# A minibinder for bacterial tRNA-specific adenosine deaminase

The target is bacterial tRNA-specific adenosine deaminase: MSYPQNNSQITNIDSIDHEYWMQQAILQAKEAEKLGEVPIGAIIVRGDDVVAKGFNLREQTMDPTAHAEMIAIRDASQQLDAWRLLECRLYVTLEPCPMCAGAIVQARVPQVIYGTTDPKAGCAGTLMNLLQEPRFNHRTEVIPNVLQEECSLLLTTFFRKLRNKL

The starting binder is: DEERYARLLEYFVENGLLDGFSDDEEGQLYWAFYEEFKAYPGELSDEEFIEIFEEIVAEFIKQRDAQ

In silico complex, binder last:
């Protein structure tokens, strides 16, 4: 007997404008950049409501788990008073790493939308796909490459500034 | 430190290791290298980091070509 599959939120011909929501994750990435962090941002949305936001804070907090997704997931759980983030969509500017992919599965997030791939740590399709691992008891739908160029240019611009800061 | 990282990136550019990549791809490669650099900041030589970057590029090309 298979586990219940992750439900994508019901969509119709007026389907969700994922680019609109990814723009808001990009704004969170820009908040990270203001603090000197690598510009990675995330939001969690339920219906038409942003229920949580997060951005990369690893260097500022000296916390190896302070990824945009982790911060957004924890905040959403507090906001919704729930550890299961049912009916939620997570938007993140960079493909989730192994840790964040695992957290997404544990939080039962139905859908993840990401901007650009992570060639070294991506676990939503690039190196492996933990979000669709059939042996797990939850699968998260993945929509890749939403505003991919804009999300990757956040990284390029940041690192070019570091290179040229000289 | 940050200065060393910047010098390595400049070396990669000057030696053509980023030739043929789009602006978007450049960001992904820099990010991948940043993560390696931050993991071993005082333990690897510049030559070892150059080898790591070359491996990152080779794997990136392989991933891209497999799409």
């Amino acid at each position: 007997m298979s586990y219940p599959q992750n439900n994508s939120q019901i969509t119709n011909i007026d389907s969700i404008d994922h680019e609109y929501w990814m723009q808001q994750a990009i704004l969170q990435a820009k908040e990270a950049e203001k603090l000197g962090e690598v510009p990675i941002g995330a939001i969690i949305v339920r219906g038409d409501d942003v229920v949580a936001k997060g951005f990369n804070l690893r260097e500022q907090t000296m916390d190896p788990t302070a990824h945009a997704e982790m911060i957004a997931i924890r905040d959403a759980s507090q906001q919704l008073d729930a550890w299961r983030l049912l009916e939620c969509r997570l938007y993140v500017t960079l493909e989730p790493c192994p840790m964040c992919a695992g957290a997404i599965v544990q939080a039962r997030v139905p859908q993840v939308i990401y901007g650009t791939t992570d060639p070294k740590a991506g676990c939503a399709g690039t190196l492996m796909n933990l979000l669709q691992e059939p042996r797990f008891n939850h699968r998260t739908e993945v929509i890749p490459n939403v505003l991919q160029e804009e999300c990757s240019l956040l990284l390029t611009t940041f690192f070019r500034k570091l290179r040229n800061k000289l | 430190d940050e200065e060393r990282y910047a010098r390595l990136l400049e070396y990669f550019v000057e030696n053509g290791l980023l030739d043929g990549f789009s602006d978007d791809e450049e960001g992904q490669l820099y990010w991948a290298f940043y993560e390696e650099f931050k993991a071993y900041p005082g333990e690897l030589s510049d030559e070892e980091f150059i080898e790591i970057f070359e491996e990152i590029v080779a794997e990136f090309i392989k991933q891209r070509d497999a799409q």

All structures and mutation effects described here come from computational prediction, and none is measured.

## The flanking helices

Round 1. Suppose the binder has phenylalanine in place of Gln63, on its third helix. Would it become a poorer binder?

Prediction: Yes, a far poorer one. Gln63 hydrogen-bonds to the backbone of target Pro119. The phenyl ring cannot make that bond and rests against target Thr126 instead, apparently an inadequate exchange. The starting binder remains the parent sequence, on which the next mutation is made.

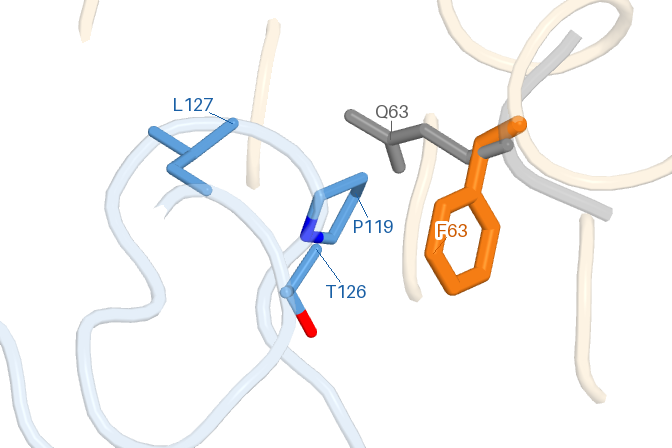
Phenylalanine in place of Gln63, with the old side chain gray, the new one orange, and target Pro119, Thr126 and Leu127 blue. These views use one predicted model apiece and draw its polar contacts as dashes; the discussion ignores those that don't recur across predictions.

Round 2. Assume the binder's first helix carries asparagine in place of Glu10. Is binding predicted to drop?

Prediction: No, it is expected to rise. Glu10 forms a salt bridge with target Arg163. The shorter, neutral asparagine lies against that arginine and hydrogen-bonds to both its side chain and its backbone, which may suit this spot better than a charge pair. Asn10 joins the parent sequence.

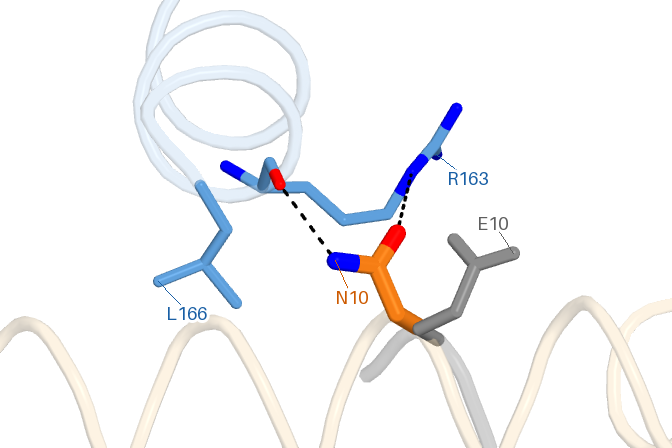
Asparagine in place of Glu10, with target Arg163 and Leu166.

## Along the central helix

Round 3. How does aspartate in place of Glu35, on the binder's second, central helix, look for binding?

Prediction: Poor; computed binding deteriorates sharply. Either acid forms a salt bridge with target Arg58, although binder Asp24 loses its contact with target Glu149 in the variant. Reaching the arginine with a shorter side chain might shift the helix, but the contacts do not readily explain so large a loss. Glu35 stays.

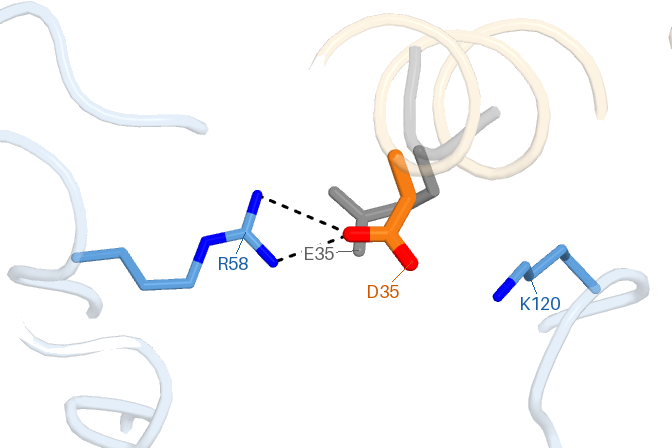
Aspartate in place of Glu35, with target Arg58 and Lys120.

Round 4. What would you expect leucine in place of the binder's Tyr30 to do to binding, if anything?

Prediction: Probably weaken it greatly. Tyr30 sits against target Phe159 and hydrogen-bonds to target Arg163. Leucine preserves the hydrophobic contact but has no hydroxyl for the bond, suggesting that a greasy side chain alone is not enough here. The parent sequence keeps Tyr30.

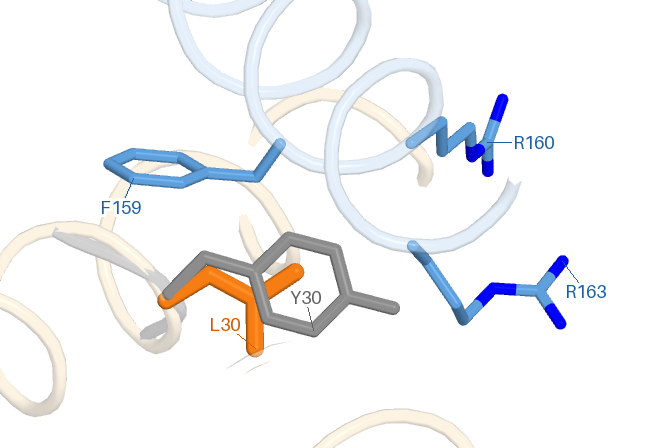
Leucine in place of Tyr30, with target Phe159, Arg160 and Arg163.

Round 5. Suppose the binder has both serine in place of Gln28 and isoleucine in place of Trp31. Would it bind less well?

Prediction: Yes, far less well. Gln28 hydrogen-bonds to target Thr116 and Thr117 and touches Pro119. Trp31 occupies a hydrophobic pocket made by target Val38, Ile40, Leu94 and Phe159, and hydrogen-bonds to Asp118. The smaller replacements plausibly fall short of these partners, but the variant cannot be placed reliably on the target, and neither mutation can be blamed alone. Both are dropped.

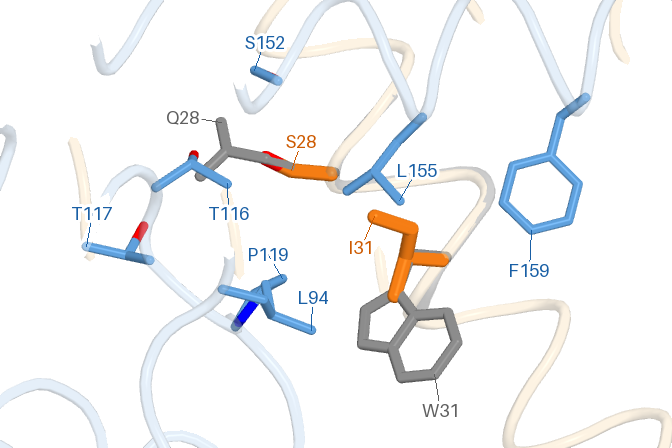
Serine in place of Gln28 and isoleucine in place of Trp31, laid onto the parent's pose, with target Leu94, Thr116, Thr117, Pro119, Ser152, Leu155 and Phe159.

Round 6. Assume isoleucine is introduced in place of the binder's Ala32. Is binding predicted to fall?

Prediction: Yes, steeply. Both side chains only graze target Pro119 and Lys120. Farther along the helix, binder Asp24 and Glu26 no longer rest against target Glu149 and Thr156, respectively, so the branched bulk may disturb how the helix sits. Ala32 stays.

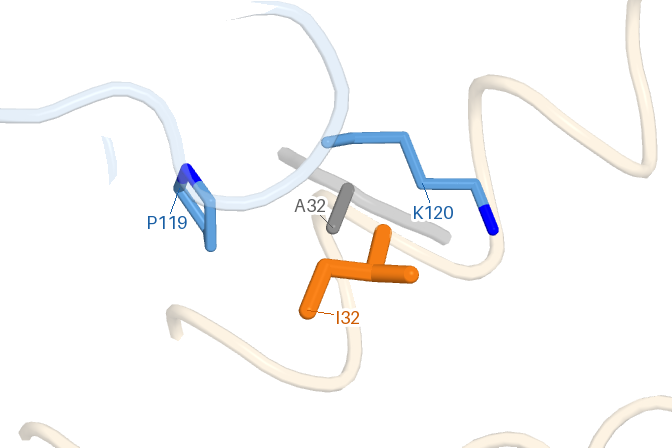
Isoleucine in place of Ala32, with target Pro119 and Lys120.

Round 7. How does tyrosine in place of that same Ala32 look?

Prediction: Poor, with much weaker modelled binding. The ring does settle against target Pro119 and Lys120, but losses elsewhere include binder Tyr5's contact with target Phe159 and binder Asp23's backbone hydrogen bond to target Thr156. Both larger residues seem to unsettle distant contacts, and the parent sequence retains alanine.

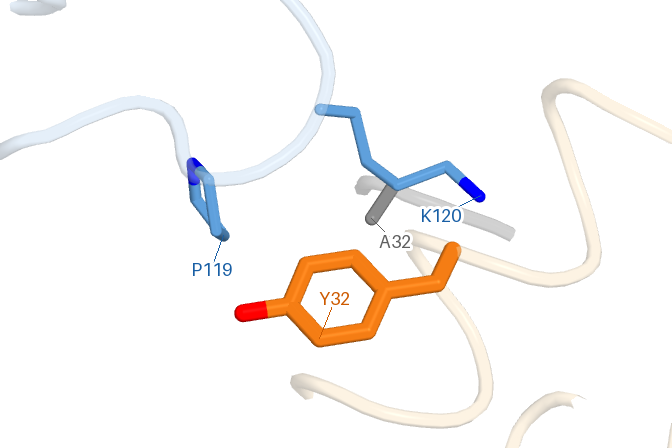
Tyrosine in place of Ala32, with target Pro119 and Lys120.

Round 8. What would you expect from a binder with phenylalanine in place of Tyr5 and tyrosine in place of Trp31?

Prediction: Probably stronger binding. On the first helix, Phe5 touches target Phe159 and Leu162 just as tyrosine does. Tyr31 keeps tryptophan's hydrophobic partners in the pocket and lies against target Asp118 without the hydrogen bond. The smaller ring may fit more comfortably, but the gain cannot be assigned to either mutation alone. Both enter the parent sequence.

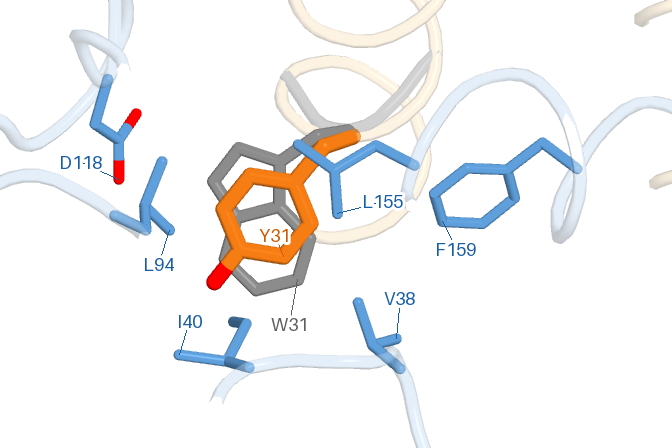
Tyrosine in place of Trp31, with target Val38, Ile40, Leu94, Asp118, Leu155 and Phe159.

## Facing the target's C-terminal helix

Round 9. Suppose the binder has arginine in place of Asp24, near the start of its central helix. Would it become a poorer binder?

Prediction: No, about as good as before. Asp24 touches target Glu149, a like charge, and makes a backbone hydrogen bond to target Ser152. Arginine keeps these contacts, adding a salt bridge to Glu149 and a hydrogen bond to target Gln148. The cost of ordering and desolvating a long, charged side chain may cancel the benefit. Arginine is not carried forward.

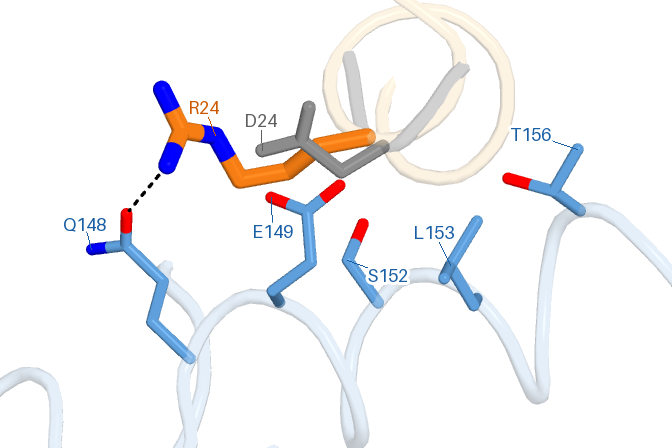
Arginine in place of Asp24, with target Gln148, Glu149, Ser152, Leu153 and Thr156.

Round 10. Assume valine stands in place of the binder's Gly27. Is binding expected to drop?

Prediction: Yes, by a wide margin. Gly27 comes close enough to target Thr156 for a backbone hydrogen bond. The variant yields no trustworthy bound arrangement, so its contacts are unknown, but valine probably needs room that these closely apposed helices lack. Gly27 stays.

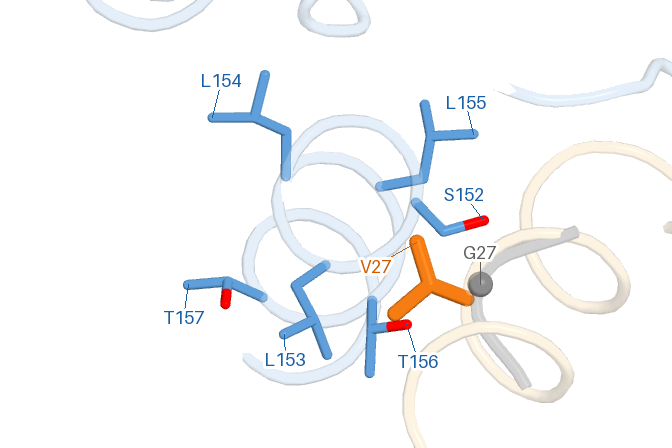
Valine in place of Gly27, laid onto the parent's pose, with target residues Ser152 through Thr157.

Round 11. How does alanine in place of the binder's Glu26 look for binding?

Prediction: Poor; computed binding is far weaker. Glu26 leans on target Thr156 and forms salt bridges with target Arg160 and Arg163. Alanine gives up the bridges and scarcely reaches the threonine, while binder Tyr30 loses its hydrogen bond to Arg163. The acid appears to organize this positively charged patch, and it is retained.

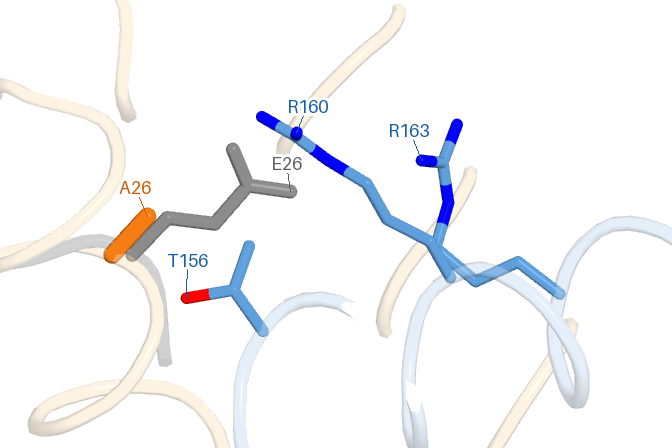
Alanine in place of Glu26, with target Thr156, Arg160 and Arg163.

Round 12. What, if anything, would you expect leucine in place of the binder's Tyr34 to do?

Prediction: Probably weaken binding a great deal. Tyr34 spans target Val38 and Phe159, whereas leucine reaches only Phe159. The long, flat ring seems necessary to cover this hydrophobic surface. The parent sequence is unchanged.

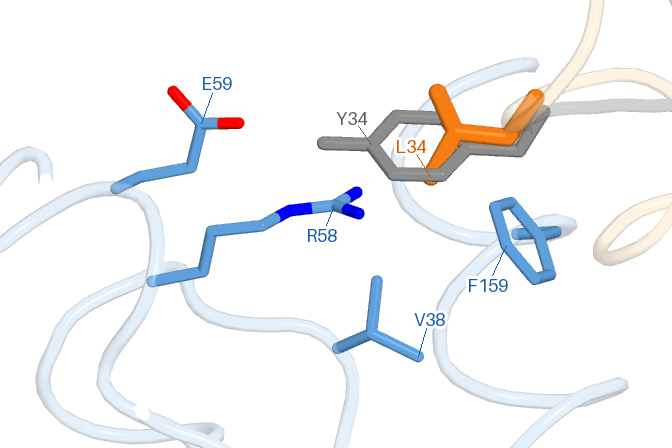
Leucine in place of Tyr34, with target Val38, Arg58, Glu59 and Phe159.

Round 13. Suppose the binder has alanine in place of Asp24. Would it bind less well?

Prediction: No, it should bind better. Alanine still touches target Glu149, though the backbone hydrogen bond to target Ser152 disappears. Removing an acid from beside another acid may help, and alanine favors helices. Arginine also removes that repulsion without a predicted gain, so small size may matter too. Ala24 joins the parent sequence.

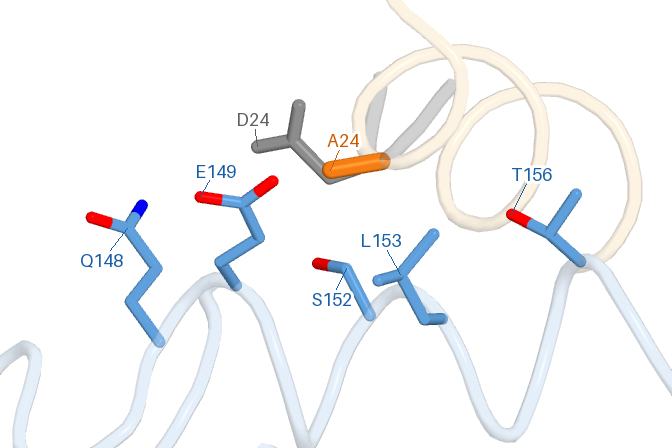
Alanine in place of Asp24, with target Gln148, Glu149, Ser152, Leu153 and Thr156.

## The pocket and the surrounding surface

Round 14. Assume histidine is introduced in place of the binder's Tyr31. Is binding predicted to drop?

Prediction: Yes, severely. Tyr31 nestles among target Val38, Ile40, Leu94, Asp118 and Phe159, while histidine holds no consistent contact with the target. Contacts on the binder's first helix also go, including Asn10's bond to the backbone of target Arg163. A smaller, more polar ring is probably ill suited to this pocket. Tyr31 stays.

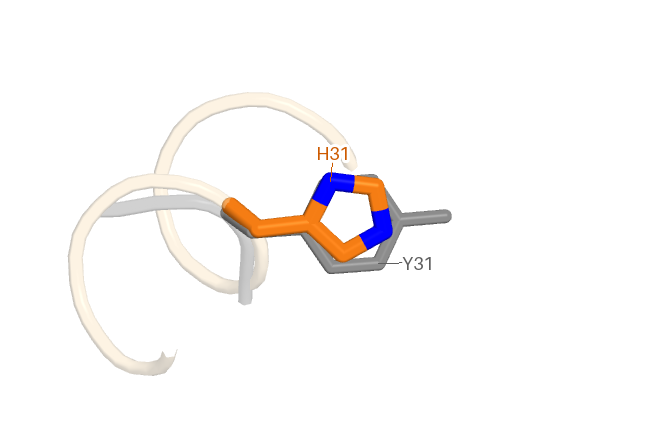
Histidine in place of Tyr31, with the parent binder laid onto the variant's pose.

Round 15. How does lysine in place of Leu9, on the binder's first helix, look?

Prediction: Poor, with a large loss of modelled binding. Leu9 lies against target Arg163, so lysine would bring one positive charge near another. Repulsion is a reasonable guess, although the variant's position on the target is too uncertain to show it. Leu9 is kept.

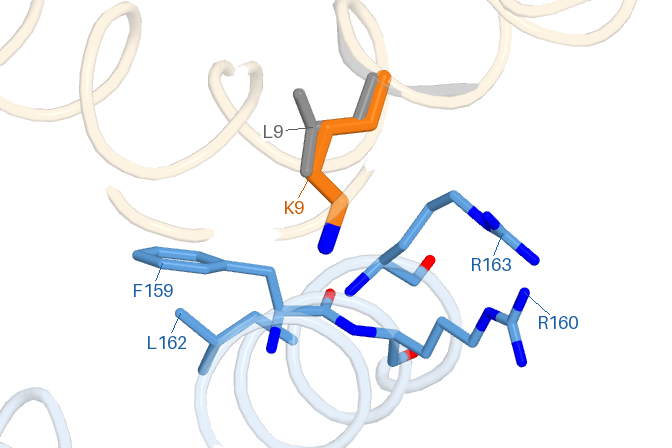
Lysine in place of Leu9, laid onto the parent's pose, with target Phe159, Arg160, Leu162 and Arg163.

Round 16. What would you expect arginine in place of Glu36, on the binder's central helix, to do to binding?

Prediction: Probably little or nothing. Glu36 touches target Lys120 and forms a salt bridge with it, while arginine finds no lasting partner. The bridge evidently contributes little, perhaps because water competes for it and arginine can turn away. The parent sequence keeps Glu36.

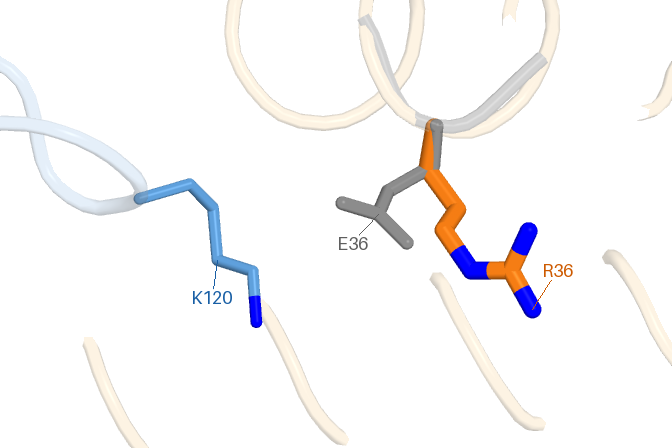
Arginine in place of Glu36, with target Lys120.

Round 17. Suppose the binder has leucine in place of Tyr31. Would it become a poorer binder?

Prediction: Yes, a poorer one. Leucine keeps target Leu94 and Phe159 and picks up Leu155, but lets go of Val38, Ile40 and Asp118. The predicted loss is milder than with histidine, suggesting that hydrophobicity does part of the job and a large ring does the rest. Tyr31 stays.

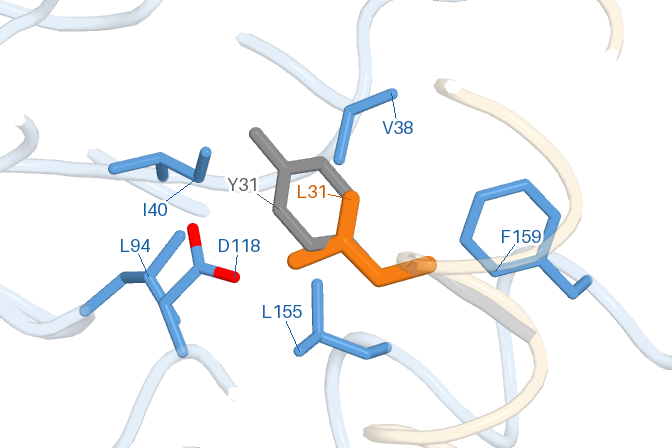
Leucine in place of Tyr31, with target Val38, Ile40, Leu94, Asp118, Leu155 and Phe159.

## The whole interface

The best design in the series comes from round 13 and is predicted to bind far better than the start, with a confidently modelled interface. It has phenylalanine in place of Tyr5, asparagine in place of Glu10, alanine in place of Asp24 and tyrosine in place of Trp31.

Its sequence is: DEERFARLLNYFVENGLLDGFSDAEEGQLYYAFYEEFKAYPGELSDEEFIEIFEEIVAEFIKQRDAQ

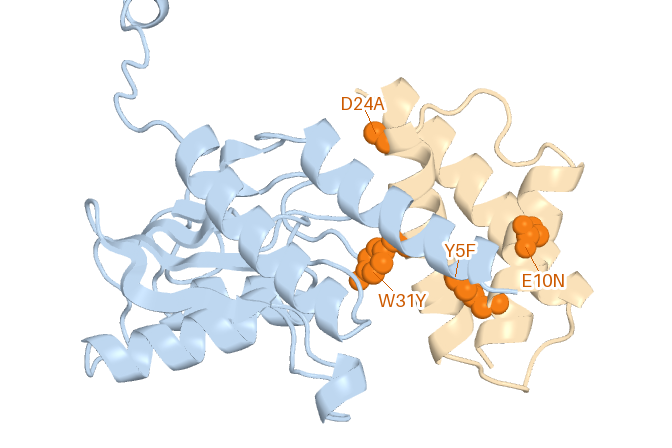
The final complex, with the target pale blue, the binder pale orange, and side chains that differ from the start as orange spheres.

What, then, does this target want from a binder? The predictions favor a central helix bearing large aromatic side chains: Tyr31 in the hydrophobic pocket, Tyr34 across target Val38 and Phe159, and Tyr30 linking target Phe159 and Arg163. Leucine falls short at all three positions, as does histidine at 31.

Around that core, they favor polar groups of suitable reach: Glu26 for target Arg160 and Arg163, Asn10 for Arg163, Glu35 for Arg58, and Gln63 for the Pro119 backbone. Binder Gln28 and Phe5 look well placed, though neither is tested alone, and position 36 tolerates a charge reversal.

Finally, the predictions favor small residues at binder positions 24, 27 and 32, and leucine over lysine at 9. They argue against adding bulk at 27 or 32, shortening the glutamates at 26 or 35, or assuming that an extra salt bridge must strengthen binding.